User: The phage NinH protein from Enterobacterales has a single phenylalanine, set in a loop among charged residues. That protein is the target, and the starting design is a 77-residue minibinder.

Target: MNAQLTTIPELLTLTRGNQTEAARKINSNRATIRKYARDFKATQHAIVNGVLMVYRGQLGQHKRNGHG

Starting binder: SEEEYAEAVKKHLKFMRRDLKKRPVKNPKDIKYLLRYLKEAQEEFNEKMKDSKKLRKIAAKEFKKVEKILKKYLAAQ

In silico complex, binder last:
């Protein structure tokens, strides 16, 4: 089973810098997008199959959005 | 390490450049956001790499390549 991995910097490139769209794609918010926008090494976050994983603070916050 | 950080930034800039060439940006708001993003990323890079002029110069060339593409798109609007 393969998980898709990406980063918020890559997501921002794919959405042409549209923070609102980037946040929507991972069911997050613009503040979170800005927080990790320059985490190029992905040491503080990861996006796994469209779900944002962050160090320490996201276990209770990442919410699967039922748009599927 | 500083080398790993610089490599990660360089890889991202190359990814941006390739994607922007494949899918041009026309919305001025998006172009201006990306230009601001590049400026802020370069400022942070230069601060974190203040003791490594060589890495700053290498990265500056990559930052400029992406900036030129975005300015070209902005001017076309």
């Amino acid at each position: 089973m393969n998980a898709q991995l990406t980063t918020i910097p890559e997501l921002l490139t794919l959405t042409r810098g549209n923070q609102t769209e980037a946040a929507r794609k991972i069911n997050s918010n613009r503040a979170t997008i800005r927080k990790y926008a320059r985490d190029f090494k992905a040491t503080q976050h990861a996006i796994v199959n469209g779900v944002l994983m962050v160090y320490r603070g996201q276990l209770g916050q990442h919410k699967r959005n039922g748009h599927g | 390490s500083e080398e790993e950080y610089a490599e990660a930034v360089k890889k991202h800039l190359k990814f941006m450049r390739r994607d922007l060439k494949k899918r041009p940006v026309k919305n001025p708001k998006d172009i201006k956001y990306l230009l601001r993003y590049l400026k802020e990323a370069q400022e942070e890079f230069n601060e974190k790499m203040k003791d490594s002029k060589k890495l700053r110069k290498i990265a500056a060339k990559e930052f400029k390549k992406v900036e030129k593409i975005l300015k070209k798109y902005l001017a076309a609007q």

How is each candidate judged?

Reply: Against the reference, meaning the best design so far. Every structure and binding verdict here comes from computation rather than experiment.

User: Does mutating the binder with p.His12Asp, p.Phe15Leu and p.Tyr33Leu damage the interface?

Reply: Yes, predicted binding suffers. The mutations remove rings from helix 1 (positions 12 and 15) and helix 2 (position 33). Neither the start nor this candidate docks reliably, so contacts cannot explain the drop.

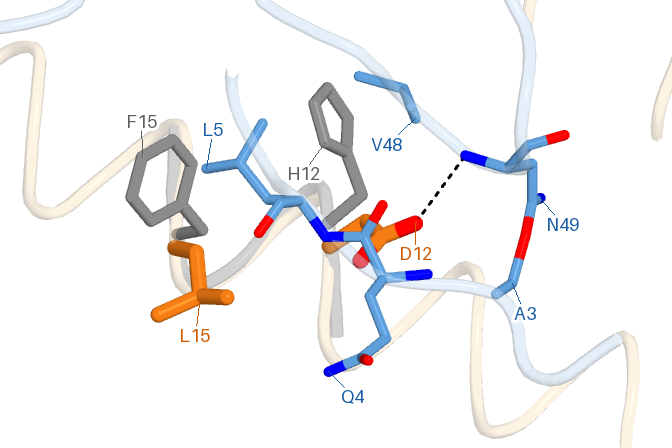
Binder p.His12Asp and p.Phe15Leu, with the old binder overlaid on the new pose, old side chains in gray, new in orange, and target Gln4, Leu5 and Val48 in blue. Only one of the repeated predictions is pictured each time, with dashes for its possible hydrogen bonds; the text goes by what most predictions agree on, which may be fewer bonds.

User: Is binding enhanced by p.Ala41Gly?

Reply: No, it is predicted to be essentially unaltered. Helix 2 loses a methyl group, and the binder's placement stays uncertain.

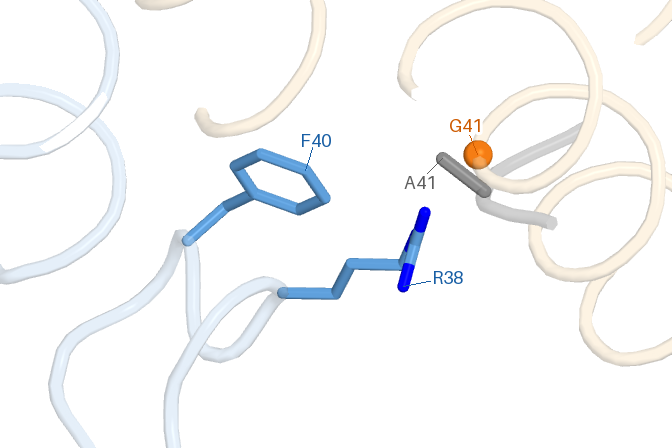
Binder p.Ala41Gly with target Arg38 and Phe40.

User: How would you characterise the impact of p.Arg23Asn, p.Glu40Arg and p.Glu44Ile?

Reply: The modelled bound state is destabilised. The binder's loop loses a positive charge, while helix 2 loses two acids and gains an arginine. Without a trustworthy pose the cause is unclear, and the start remains the reference.

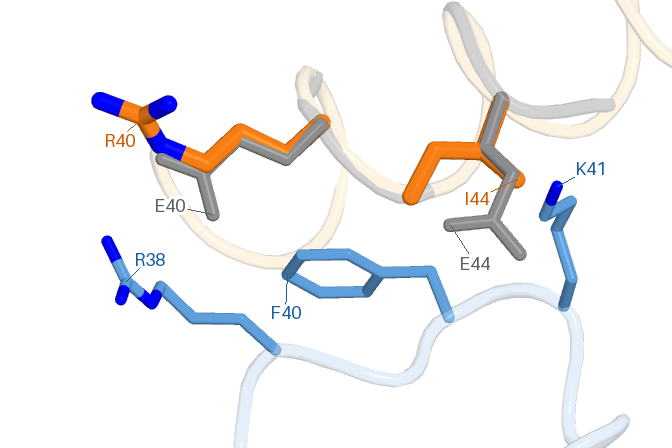
Binder p.Glu44Ile and p.Glu40Arg, the old binder overlaid on the new pose, with target Arg38, Phe40 and Lys41.

User: Tell me whether p.Arg23Glu leaves binding better or worse.

Reply: Better, by prediction, and this becomes the reference. A definite pose emerges, with the backbone of the binder's loop residue Glu23 hydrogen-bonding to target Arg16. Since that bond uses the backbone, the side chain may help by replacing repulsion between arginines with attraction.

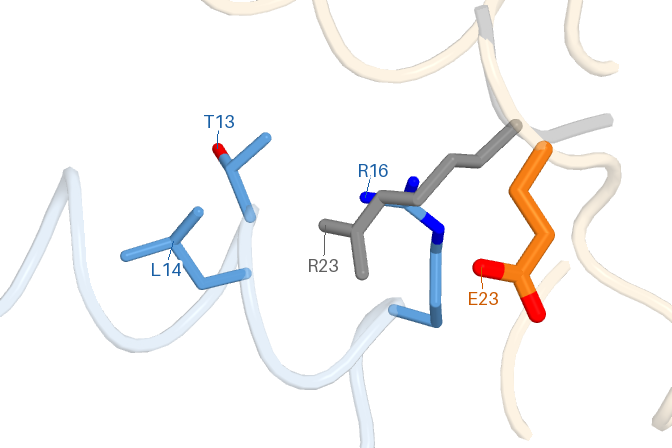
Binder p.Arg23Glu with target Thr13, Leu14 and Arg16.

User: Does p.Leu34Met enhance binding?

Reply: No, it reduces predicted binding. This helix 2 side chain shifts from target Gly17 to Arg16, and binder Asp30 likewise leaves target Gly17 and Asn18 for Arg16. Binder Leu20 loses target Thr13. A new hydrogen bond from binder Tyr33 to target Gln19, and packing of binder Glu44 against target Arg38, apparently fail to compensate.

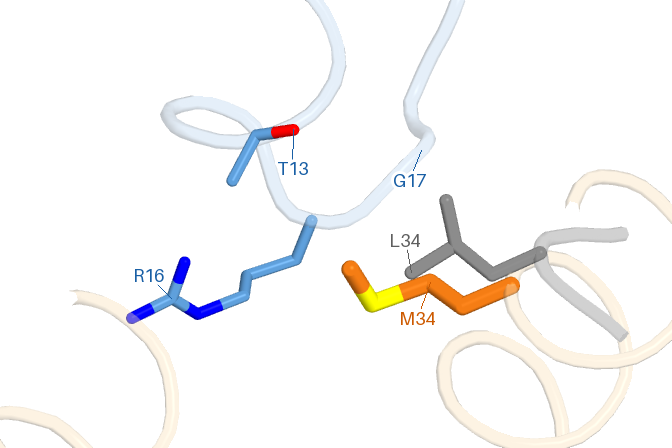
Binder p.Leu34Met with target Thr13, Arg16 and Gly17.

User: What's the effect of p.Leu20His?

Reply: Neutral, as modelled. In helix 1, histidine keeps leucine's contacts with target Thr13 and Arg16 and adds a hydrogen bond to the Thr13 backbone. The cost of burying a polar ring may cancel that gain. The reference keeps Leu20.

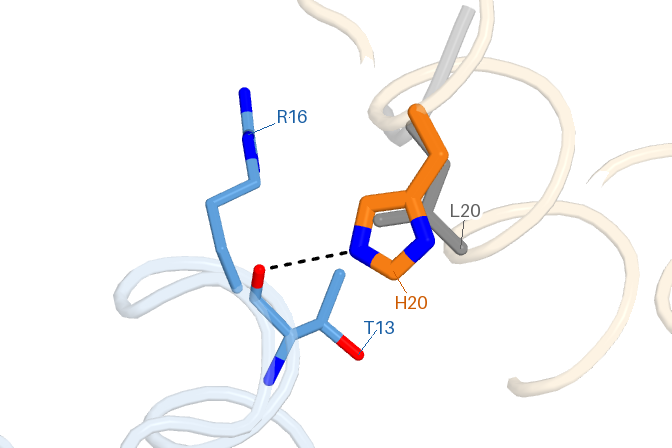
Binder p.Leu20His with target Thr13 and Arg16.

User: Can you tell me whether p.Glu44Asp damages the interface?

Reply: Yes, predicted binding suffers badly. Glu44, in binder helix 2, forms a salt bridge with target Arg38, and the candidate has no dependable pose. Aspartate keeps the charge but is one carbon shorter, which suggests that reach matters.

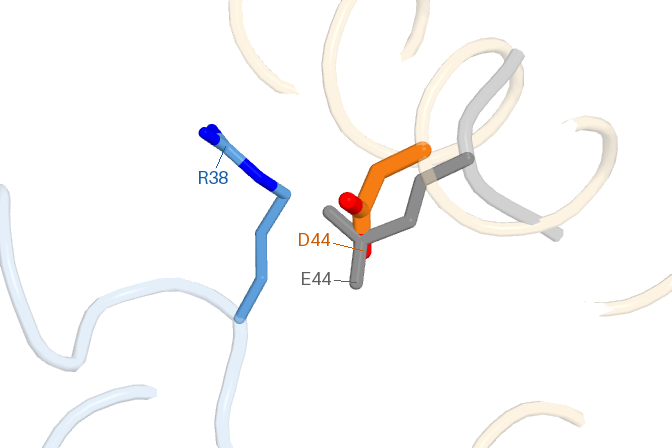
Binder p.Glu44Asp with target Arg38.

User: Is binding enhanced by p.Glu2Ala, p.His12Met and p.Lys48Ile?

Reply: No, it is predicted to be greatly diminished, and docking becomes uncertain. Binder Glu2 in helix 1 and Lys48 in helix 2 have no lasting target contact, whereas His12 rests against target Pro9 and Phe40. That makes position 12 the suspect, though this candidate cannot isolate it.

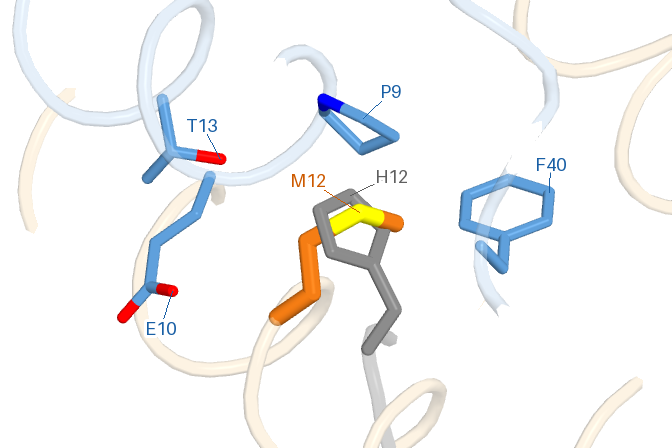
Binder p.His12Met with target Pro9, Glu10, Thr13 and Phe40.

User: How does p.His12Met alone affect the bound state?

Reply: The computed bound state is strongly destabilised, so this mutation is enough to unsettle the pose. A flat, polar ring may fit against target Pro9 and Phe40 better than a flexible chain does.

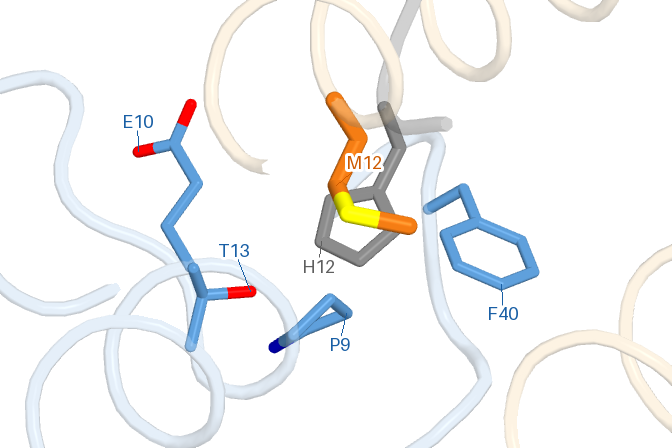
Binder p.His12Met alone, with target Pro9, Glu10, Thr13 and Phe40.

User: Is binding better or worse than the reference with p.Asp30Tyr?

Reply: Far worse, in the prediction. Binder Asp30, in helix 2, lies against target Gly17 and Asn18, and with tyrosine no convincing placement remains. A bulky ring may lack room beside that loop.

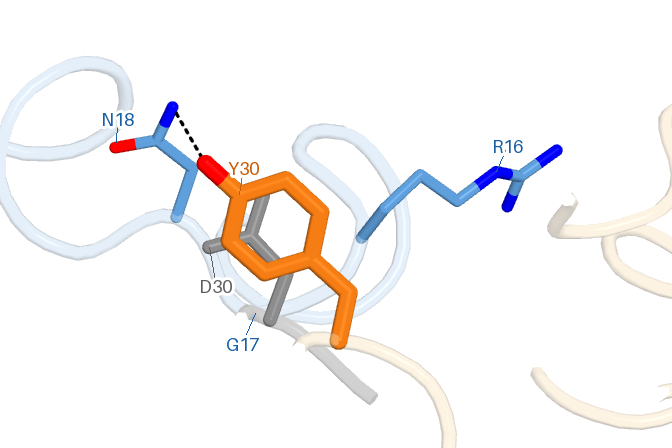
Binder p.Asp30Tyr with target Arg16, Gly17 and Asn18.

User: Does combining p.Asp19Ile, p.Leu34Met and p.Tyr37Ile enhance binding?

Reply: Yes, it enhances predicted binding, and all three enter the reference. In helix 1, Ile19 gives up aspartate's salt bridge to target Arg16 but keeps the backbone hydrogen bond, and its packing extends from target Thr13 to Leu14. Met34 touches both target Arg16 and Gly17. In helix 2, Ile37 still meets target Ala37, but loses tyrosine's hydrogen bond to that backbone and its contacts with target Arg38 and Phe40.

Elsewhere, binder Tyr33 trades target Gly17 for Leu12, binder Glu40 gains target Arg38, and binder Leu20 loses target Thr13. Better hydrophobic packing is a plausible cause, but no single mutation can take the credit, and Met34 alone is unfavorable in the earlier reference.

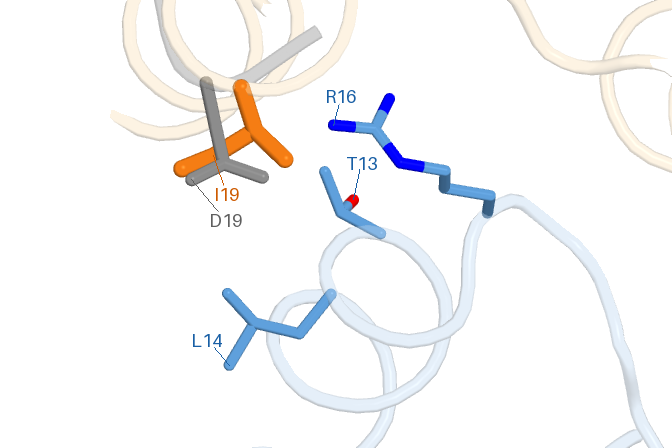
Binder p.Asp19Ile with target Thr13, Leu14 and Arg16.

User: What's the effect of p.His12Ile, p.Lys22Asn and p.Glu44Asp?

Reply: Negative, and predicted to be strongly so, with no reliable pose. In the reference, binder His12 contacts target Pro9, Glu10 and Phe40, binder Glu44 pairs with target Arg38, and Lys22 in helix 1 only grazes target Arg16. The earlier single mutations point toward positions 12 and 44.

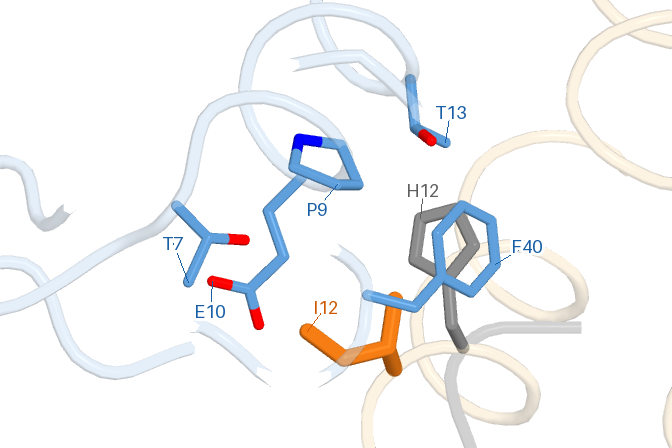
Binder p.His12Ile with target Pro9, Glu10, Thr13 and Phe40.

User: Do p.His12Met, p.Ile19Leu and p.Glu44Gln damage the interface?

Reply: Yes, binding is expected to suffer severely. Here binder Met12 and Leu19 keep their predecessors' contacts, but neutral Gln44 merely brushes target Arg38, without the salt bridge. Binder Glu4 also loses its bridge to target Lys41, and binder Asp30 loses target Asn18. Binder Leu13 and Met16 gain target Phe40, and binder Ile37 gains target Arg38. The lost charge pairs may outweigh that packing, though the mutations' effects cannot be separated.

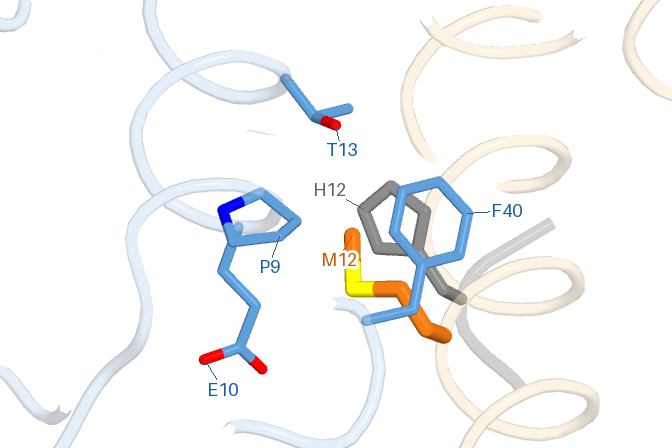
Binder p.His12Met with target Pro9, Glu10, Thr13 and Phe40.

User: Is binding enhanced by p.Glu44His?

Reply: No, modelled binding is diminished. His44 makes no stable contact, so the bridge to target Arg38 disappears. Binder Glu4 and Asp30 again lose their partners Lys41 and Asn18 on the target. Binder Met16 and Ile37 reach target Phe40, and Ile37 also reaches Arg38, but extra packing again seems a poor substitute.

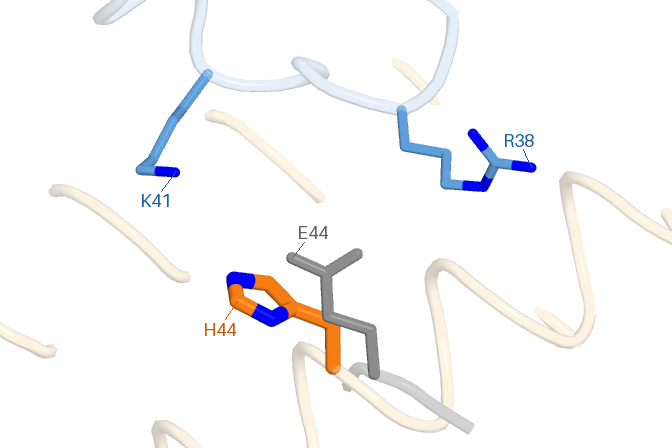
Binder p.Glu44His with target Arg38 and Lys41.

User: How would you characterise the impact of p.Val9Tyr?

Reply: The predicted bound state is stabilised, and Tyr9 joins the reference. Valine at this helix 1 position touches only target Phe40, while tyrosine spans Phe40 and Lys41. Its ring plausibly suits both an aromatic neighbour and lysine's hydrocarbon stem. Binder Leu20 gains target Thr13 and binder Ile37 gains target Arg38, although binder Glu4 loses its bridge to Lys41.

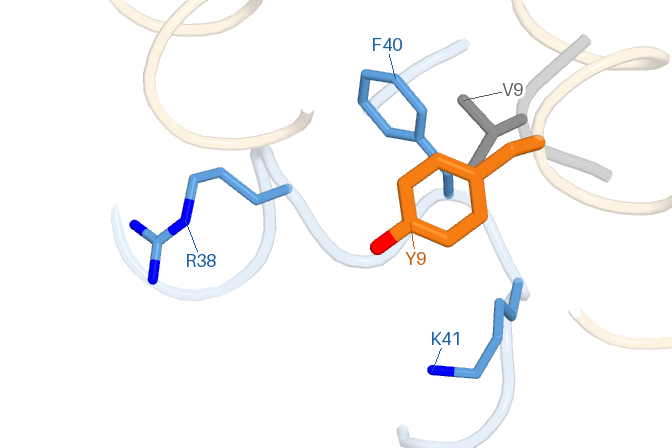
Binder p.Val9Tyr with target Arg38, Phe40 and Lys41.

User: Tell me whether p.Met16Tyr leaves binding better or worse.

Reply: Far worse, as computed. Met16 in binder helix 1 sits against target Thr13, and the candidate no longer docks convincingly. A rigid ring may crowd a space that methionine can bend into.

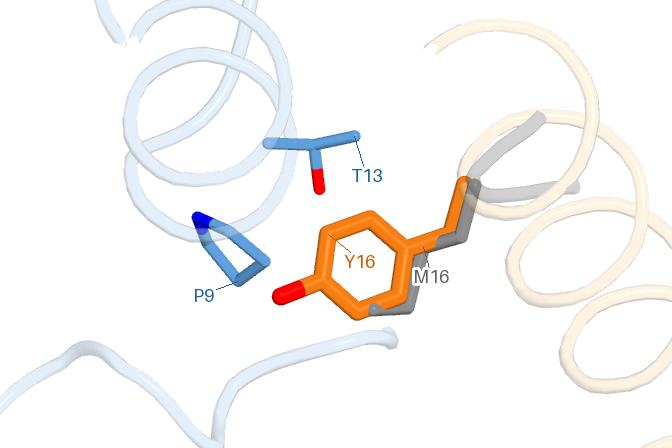
Binder p.Met16Tyr overlaid on the earlier design's pose, with target Pro9 and Thr13.

User: Does p.Ile19Asp enhance binding?

Reply: No, it sharply reduces predicted binding and leaves the pose unresolved. A charge replaces the hydrophobic group covering target Thr13 and Leu14. Aspartate is compatible with docking in an earlier reference, so the preference for isoleucine probably depends on the surrounding mutations.

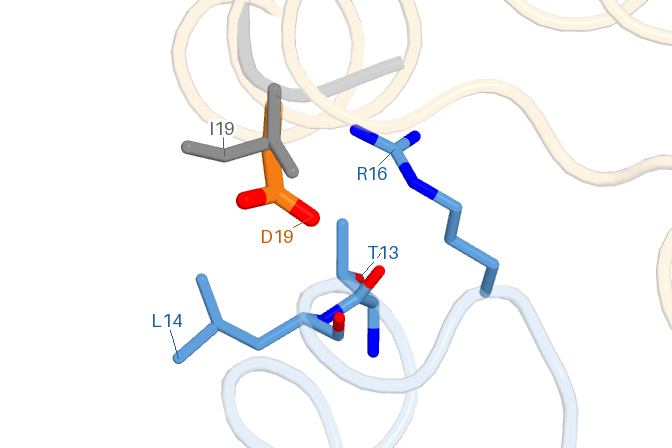
Binder p.Ile19Asp overlaid on the earlier design's pose, with target Thr13, Leu14 and Arg16.

User: What's the effect of p.Val25Ala?

Reply: Positive, by prediction, so Ala25 is kept. Either side chain in this binder loop touches target Arg16, and binder Leu20 loses target Thr13, so the contacts do not explain the gain.

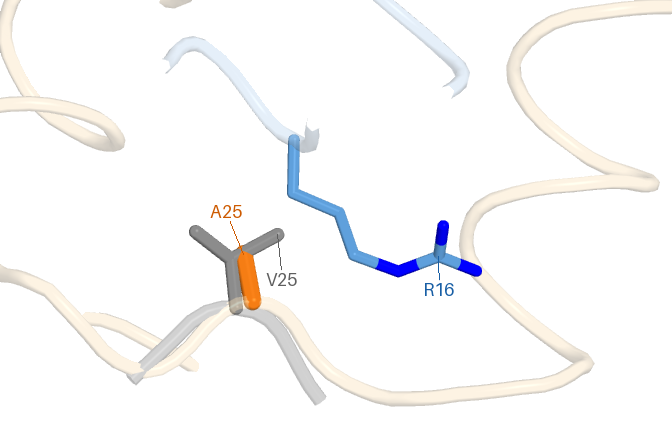
Binder p.Val25Ala with target Arg16.

User: Which design is best overall?

Reply: That candidate, which carries p.Val9Tyr, p.Asp19Ile, p.Arg23Glu, p.Val25Ala, p.Leu34Met and p.Tyr37Ile. Its interface is confidently modelled, and its predicted binding is far better than the start's.

Final binder: SEEEYAEAYKKHLKFMRRILKKEPAKNPKDIKYMLRILKEAQEEFNEKMKDSKKLRKIAAKEFKKVEKILKKYLAAQ

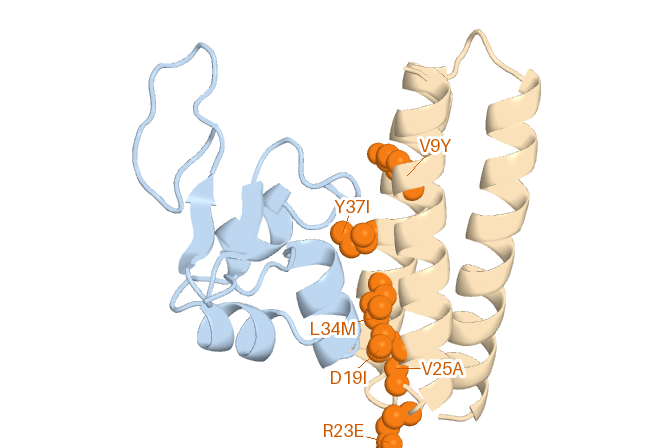
The whole final complex, with the target pale blue, the binder pale orange and side chains that differ from the start as orange spheres.

User: What does this target want from a binder?

Reply: The predictions favor rings around target Phe40: histidine at binder position 12, which also meets target Pro9 and Glu10, and tyrosine at 9, which extends to target Lys41. Over the patch formed by target Thr13 and Leu14 they favor hydrophobic side chains, with flexible methionine at binder position 16 and isoleucine at 19, alongside Phe15.

Near target Arg16, they prefer glutamate to arginine at binder position 23, and alanine to valine at 25. Target Arg38 is best served by a long acid at binder position 44, with binder Glu40 also pairing with it. Binder Tyr33, Met34 and Ile37 add packing, though their individual benefit is unestablished.

The predictions argue against shortening or neutralising binder Glu44, replacing His12 with an aliphatic chain, putting tyrosine at 16 or 30, and returning aspartate to 19 in this interface.